Side-chain swaps in a nanobody against an Rpb4/RPC9 core domain protein

The target is a metazoan protein containing the RNA polymerase Rpb4/RPC9 core domain.

Target sequence: MAAKPEAEELQEDATELRFGKDFDTADALLVSEVKMLLEHRKAQHESQDDDQDLSEVFTKTLDYCQTFSKYNSRETISAIRGALQKHKLHKFEVACLANLAPADADEAKTLLPSLQGRFDDLELNELLDDIRTHMNYQY

Starting nanobody sequence: QVQLVESGGGLVQPGGRLRLSCAASGFPFYLYNMQWYRQSPGTERELVAAIRLFTGSTDYGDSVKGRFTISRDNAKTTVYLEMNSLKPEDTATYYCSADVLGDNYWGRGTQVTVSS

Predicted structure:
């Protein structure tokens, strides 16, 4: 893992947790959180107008989030974020771990190479167990 | 009907402390980013502090970093601003704001005056 030249500072590299300035200043949201926001926006729209002004992109994005959302309530989502905050994770890693819910440390490190060398398997399996527990006991 | 009601403003000596509160109602508070803005006569309204939905990440204006702390209590639907080491230049009307996806709500403001 060599030091980067100046030109590499302009390129994104998720394995090194390097992102552009726009991402560095933004939050990384879970699919379940985006679902909640889009459902709220849809409910506001329906209370005033019949589905007019909802774009195709909005509708497809909501459909994706509804299909792949793993967490059903704000309480579950808050608990997931609280559990992950106990660890030194980048916001990209938090969102990916919560969204993907890997089965074990080996799968987590395969899906997120940025984790390699930073966590031992005991710590990773503990955080993954926390995610799994909240997911399985949600209301 | 949406309401954001600020309180806790007042007159305080330089170096003093104040705690502002903003009680929110009429919208799903936990789905909104919350901010404090301030405005002095003859100036533009400026961001003081922000706290994001879900993550709780915070951001501060350069002139207040290290002195002010924003927090939120979703159960009480209230956002707070702890102001320490107050300076005369902190004198302004402080406004509570809520936003998500282009929706914006504003309070009526509370006056903070830092003077001997």
């Amino acid at each position: 893992m060599a030091a980067k030249p100046e030109a590499e500072e302009l390129q994104e590299d998720a394995t090194e947790l390097r992102f552009g300035k726009d991402f560095d200043t933004a939050d990384a949201l879970l699919v379940s959180e985006v679902k909640m926001l889009l459902e709220h926006r849809k409910a506001q729209h329906e209370s005033q107008d019949d589905d007019q002004d909802l774009s195709e992109v909005f509708t497809k994005t909501l459909d994706y989030c509804q299909t792949f959302s793993k967490y059903n309530s704000r309480e579950t989502i808050s608990a997931i974020r609280g559990a992950l905050q106990k660890h030194k994770l980048h916001k990209f890693e938090v969102a990916c771990l919560a969204n993907l819910a890997p089965a074990d440390a080996d799968e987590a490190k395969t899906l997120l190479p940025s984790l390699q060398g930073r966590f031992d398997d005991l710590e990773l399996n503990e955080l993954l167990d926390d995610i799994r527990t909240h997911m399985n006991y949600q209301y | 009907q949406v309401q954001l009601v600020e309180s806790g403003g007042g007159l305080v000596q330089p170096g003093g402390r104040l705690r502002l509160s903003c009680a929110a109602s009429g919208f799903p508070f936990y789905l909104y980013n919350m901010q404090w803005y301030r405005q002095s006569p003859g100036t533009e309204r400026e961001l003081v502090a922000a706290i994001r939905l879900f993550t709780g990440s915070t951001d501060y204006g350069d002139s207040v970093k290290g002195r002010f702390t924003i927090s939120r209590d979703n159960a009480k639907t209230t956002v707070y601003l702890e102001m320490n080491s107050l300076k005369p230049e902190d004198t302004a009307t402080y406004y509570c704001s809520a936003d998500v996806l282009g929706d914006n709500y504003w309070g009526r403001g509370t006056q903070v005056t830092v003077s001997s």

The site centres on a helical stretch of the target bearing Glu33, Met36, Leu37, His40, Arg41 and Gln44. Beside it lie Thr25, a loop from Ala26 to Leu29 that includes the acidic Asp27, and Arg74 and Arg81. Numbering is sequential along each chain, without an antibody scheme. All structures and outcomes here are computational predictions, not experimental measurements.

Step 1. The nanobody's Arg52 goes to Tyr, Phe54 to Met and Asp103 to Tyr. In CDR2, Arg52 forms a salt bridge with target Asp27, and Phe54 rests against Leu29, Glu33, Met36 and Leu37. In CDR3, Asp103 pairs with target Arg41 and hydrogen-bonds to Gln44. The variant scores far below the starting design and is dropped. It has no reliable placement on the target, and the lost charges cannot be separated from the lost ring as causes.

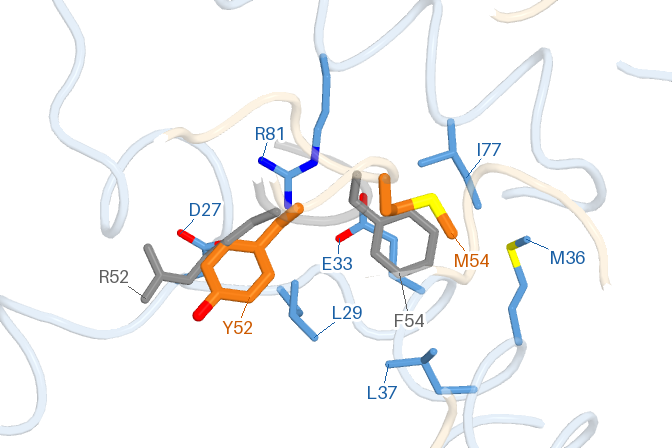
Phe54 to Met and Arg52 to Tyr, overlaid on the earlier pose near target Asp27, Leu29 and Leu37, with old side chains gray, new ones orange and target residues blue. Here and below, any dashes link polar atoms that lie close in one sampled model; the description keeps to bonds found in a majority of the models.

Step 2. CDR1 Pro28, which lies against target His40, is swapped to Gly. The calculation strongly disfavors this, and Pro28 stays. No dependable complex emerges. Glycine removes the ring and frees the backbone, so both packing and loop shape may suffer.

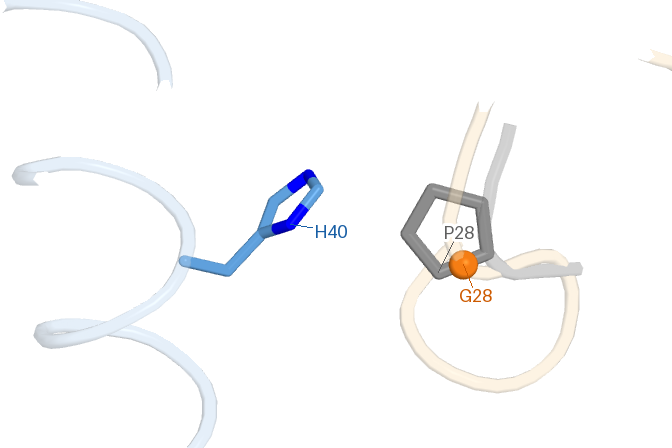
Pro28 to Gly, beside target His40.

Step 3. The swap is Gly56 to Tyr, at a CDR2 position with no persistent target contact. It is expected to help, and the variant becomes the best design so far. Tyr56 makes no lasting contact either, so the contacts do not explain the gain.

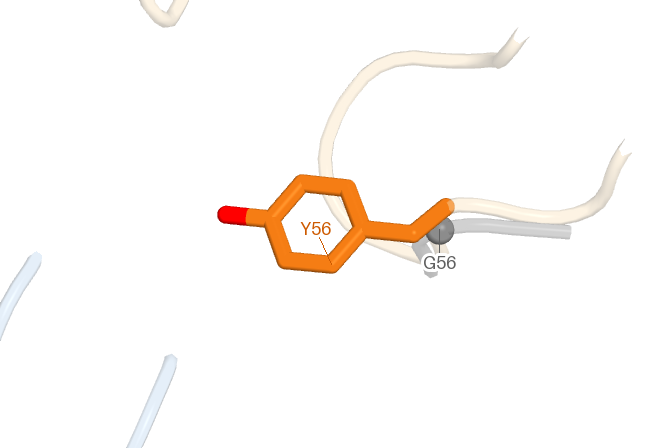
Gly56 to Tyr, with no target residue near enough to draw.

Step 4. Three nanobody residues change: Asn33 to Ser, Val100 to Phe and Asn104 to Thr. Neither asparagine steadily touches the target, while Val100 in CDR3 grazes target Leu37. By the model, this variant is more likely to bind, and all three swaps are kept. Phe100 lies against Leu37, His40, Arg41 and Gln44, although Asp103 loses its hydrogen bond to Gln44. Ser33 and Thr104 make no steady contact. The ring's wider coverage of the helix is a plausible cause, but no swap is isolated.

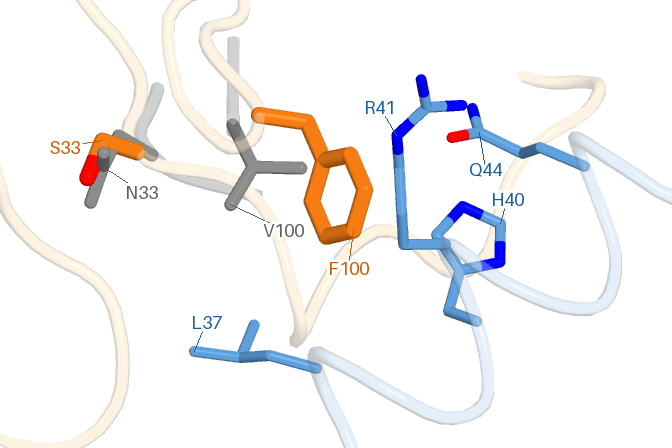
Val100 to Phe and Asn33 to Ser, with target Leu37, His40, Arg41 and Gln44.

Step 5. In CDR2, Arg52 goes to Tyr, Leu53 to His and Phe54 to Tyr. Arg52 pairs with target Asp27, Leu53 leans on Leu37, and Phe54 covers the patch around Leu29 and Met36. The set scores far below the best design so far and is discarded. Its position on the target is uncertain. Losing the salt bridge or bringing polar groups to a largely hydrophobic surface could each be responsible.

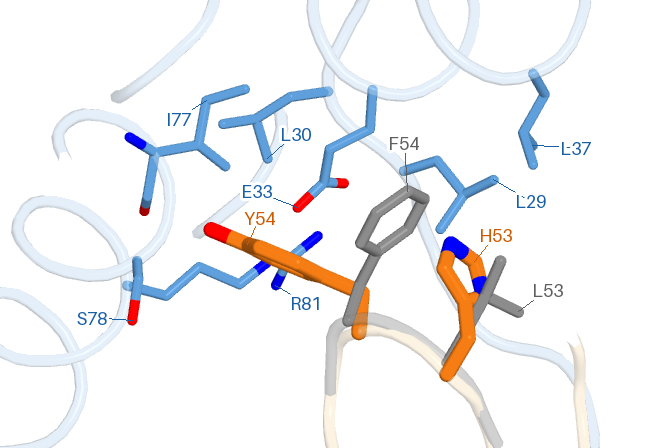
Phe54 to Tyr and Leu53 to His, overlaid on the earlier pose near target Leu29, Glu33 and Leu37.

Step 6. Nanobody Leu53, in contact with target Leu37, is swapped to Pro. This is favored by the calculation and carried forward. Pro53 leaves Leu37 and only brushes Asp27. Since packing is given up, the benefit may come from proline holding CDR2 in a suitable shape.

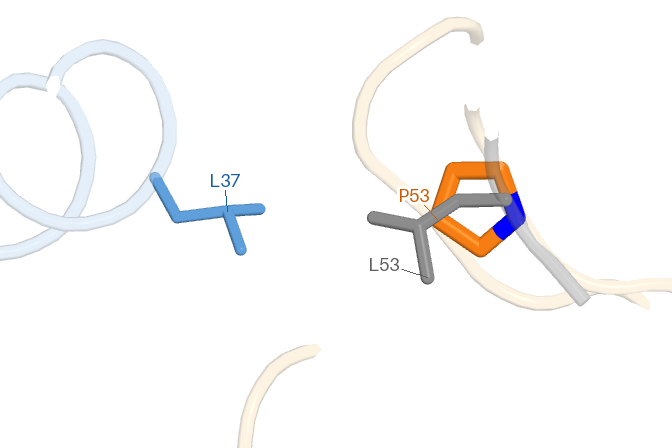
Leu53 to Pro, near target Leu37.

Step 7. CDR3 Phe100, lying on target Leu37, His40, Arg41 and Gln44, becomes Trp. The swap is expected to hurt considerably, so Phe100 remains. Trp100 still meets Leu37, His40 and Arg41 but loses Gln44. The larger indole may fit this stretch of helix less well than a phenyl ring.

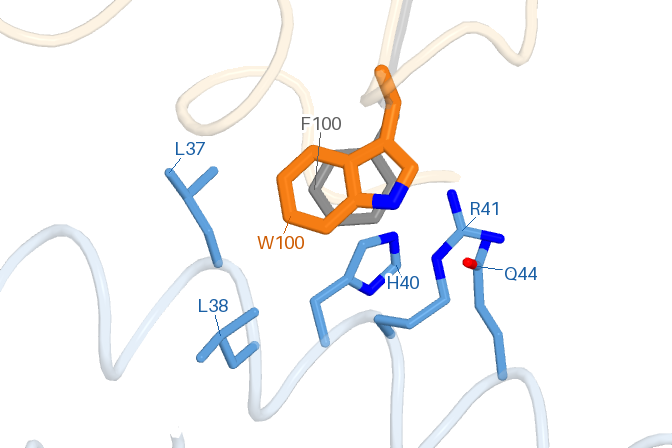
Phe100 to Trp, with target Leu37, Leu38, His40, Arg41 and Gln44.

Step 8. The swaps are Phe54 to Tyr, Phe100 to Tyr and Asp103 to Gln. The nanobody's two rings contact opposite ends of the patch around target Leu37, and Asp103 pairs with Arg41. The model finds the variant much less likely to bind, and it is not kept. No trustworthy arrangement is obtained. Burying the new hydroxyls may be costly, though the lost charge could also contribute.

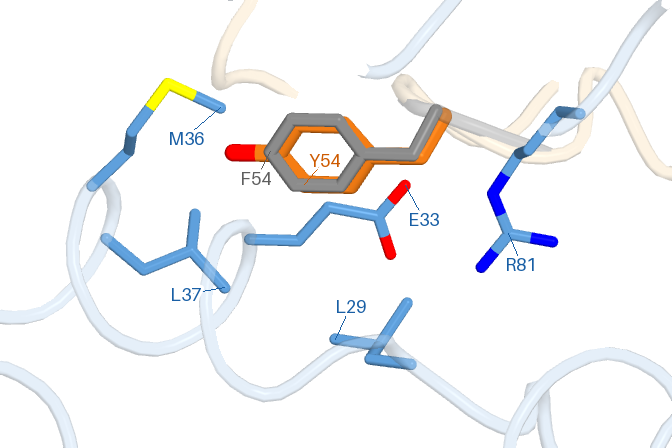
Phe54 to Tyr, overlaid on the earlier pose near target Leu29, Glu33, Met36 and Leu37.

Step 9. Nanobody Asp103, the salt-bridge partner of target Arg41, changes alone to Asn. The variant scores about level with the best design so far, which is retained. Asn103 has no steady contact, and Arg52 no longer packs against Asp27. The bridge to Arg41 thus seems to add little, perhaps because water competes for the charges.

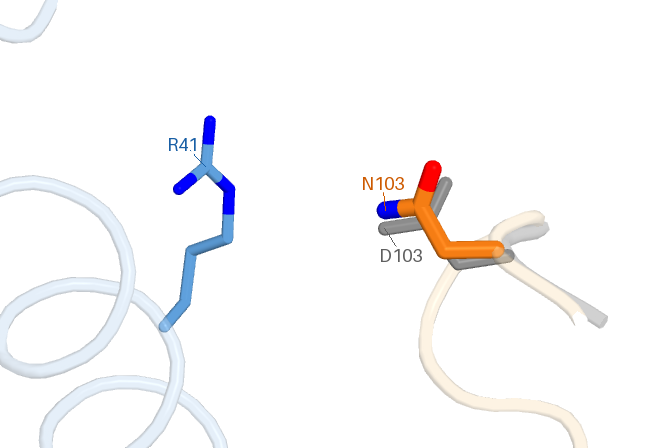
Asp103 to Asn, beside target Arg41.

Step 10. CDR2 Phe54, seated on target Leu29, Glu33, Met36 and Leu37, is swapped to Leu. The result scores far lower and is set aside. The model cannot settle on a binding geometry. Leucine is also hydrophobic, which suggests that the ring's size and flat shape matter.

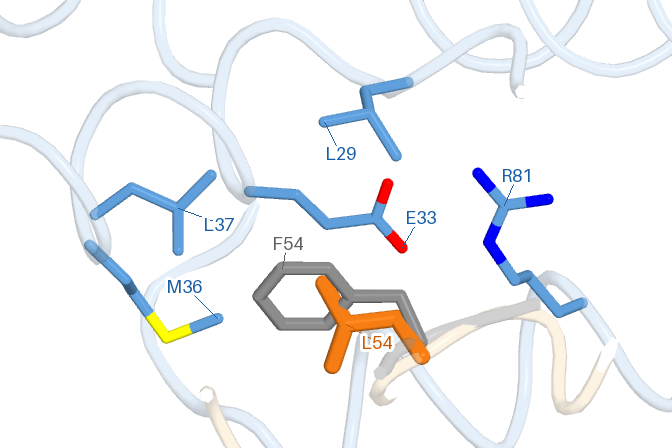
Phe54 to Leu, overlaid on the earlier pose near target Leu29, Glu33, Met36 and Leu37.

Step 11. Each CDR receives a swap: Leu31 to Tyr, Ser57 to Lys and Tyr105 to His. Leu31 nestles against target Met36, Leu37 and His40, Ser57 hydrogen-bonds to Asp27, and Tyr105 skims Gln44. The combination is heavily disfavored, and none of it is kept. The complex is poorly defined. Tyrosine may crowd the helix or lysine may disturb the bonding around Asp27, but neither is tested alone.

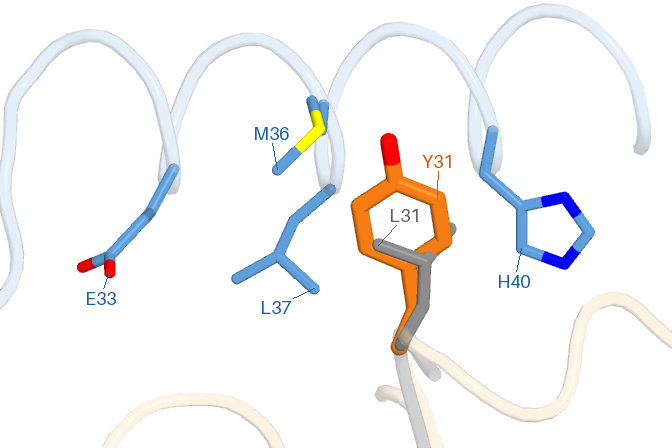
Leu31 to Tyr, overlaid on the earlier pose near target Glu33, Met36, Leu37 and His40.

Step 12. Nanobody Phe54, on target Leu29, Glu33, Met36 and Leu37, goes to Asp. This makes binding much less likely by the model, and Phe54 stays. No credible docking results. As with leucine, the ring is lost, and here a negative charge would also face hydrophobic residues and the acidic Glu33.

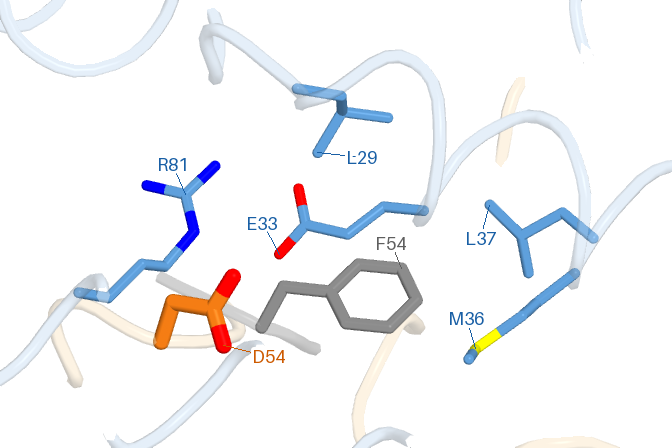
Phe54 to Asp, with target Leu29, Glu33, Met36, Leu37 and Arg81.

Step 13. The nanobody takes Pro28 to Phe, Pro53 to Tyr and Phe100 to Leu. Pro28 touches target His40, Pro53 lightly meets Asp27, and Phe100 spans the helix from Leu37 to Gln44. Together the swaps are expected to hurt badly and are dropped. The variant cannot be placed with confidence. Removing both prolines may loosen the loops, and leucine may cover less of the helix.

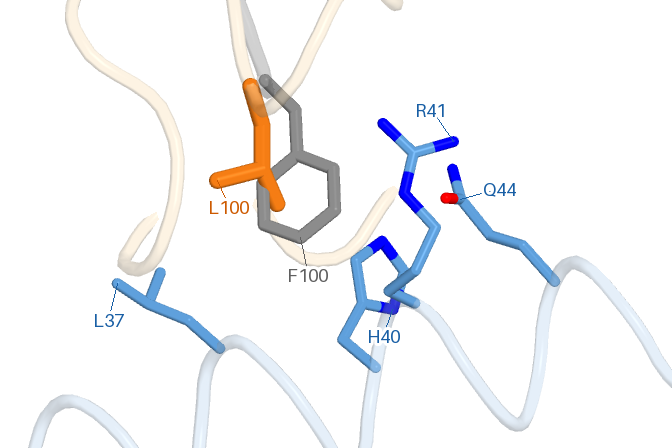
Phe100 to Leu, overlaid on the earlier pose near target Leu37, His40, Arg41 and Gln44.

Step 14. Nanobody Tyr56 goes to Gly, Ser57 to Arg and Phe100 to Pro. Tyr56 has no steady contact, Ser57 hydrogen-bonds to target Asp27, and Phe100 lies along the helix. The calculation strongly disfavors the variant, leaving the best design so far unchanged. Gly56 makes no lasting contact, while Arg57 hydrogen-bonds to the Thr25 backbone and presses on Thr25 and Asp27. Pro100 only grazes His40 and Gln44, and the nanobody's Leu101 gains contact with Leu37. These additions probably fail to offset the lost ring and the reversal of step 3.

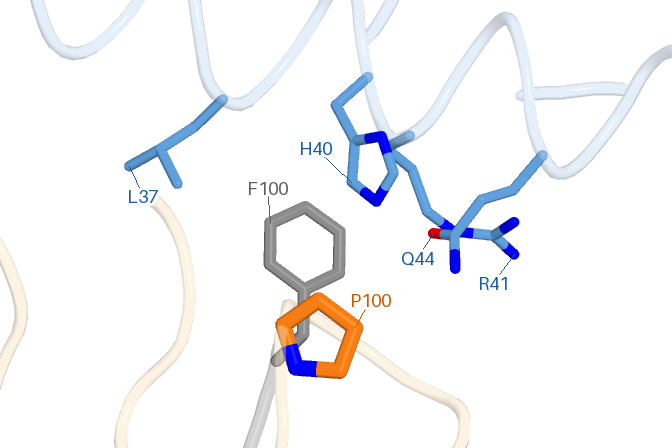
Phe100 to Pro, with target Leu37, His40, Arg41 and Gln44.

Step 15. The nanobody swaps are Tyr30 to Ser, Arg52 to Tyr and Phe54 to Trp. Tyr30 rests on target Met36 and Arg74, Arg52 bonds to Asp27 and the Thr25 backbone, and Phe54 covers Leu29, Glu33, Met36 and Leu37. This variant scores far below the best design so far and is discarded. It lacks a well-determined pose. Lost packing, the lost salt bridge or an oversized ring could each account for that.

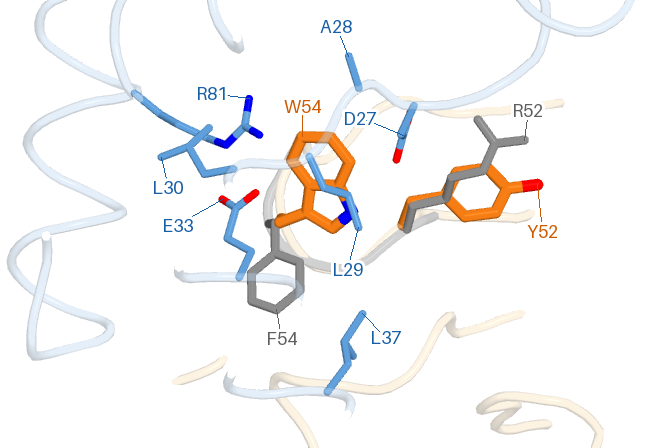
Phe54 to Trp and Arg52 to Tyr, overlaid on the earlier pose near target Asp27, Leu29 and Leu37.

The best design overall comes from step 6 and carries Asn33 to Ser, Leu53 to Pro, Gly56 to Tyr, Val100 to Phe and Asn104 to Thr. It scores far above the start, and its interface is predicted with confidence.

Final sequence: QVQLVESGGGLVQPGGRLRLSCAASGFPFYLYSMQWYRQSPGTERELVAAIRPFTYSTDYGDSVKGRFTISRDNAKTTVYLEMNSLKPEDTATYYCSADFLGDTYWGRGTQVTVSS

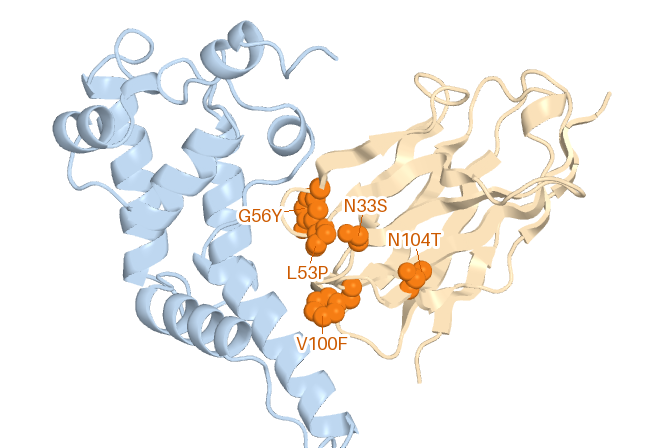
The final complex, with the target pale blue, the nanobody pale orange and side chains that differ from the start as orange spheres.

For this target, the predictions favor a binder that covers the helix around Leu37 with well-fitted hydrophobic side chains. Phenylalanine is preferred at nanobody positions 54 and 100, with Pro28, Tyr30 and Leu31 covering target Met36 and His40 and Tyr32 hydrogen-bonding to His40. Target Asp27 is met by the positive charge of Arg52 and hydrogen bonds from Thr55 and Ser57, although none of these is tested alone. Leu101 and Asp103 engage target Arg41, but the charge at 103 appears dispensable. Pro53 and Tyr56 are favored despite little or no direct contact. The clearest swaps to avoid, by the calculation, are Gly at 28, Leu or Asp at 54, and Trp at 100.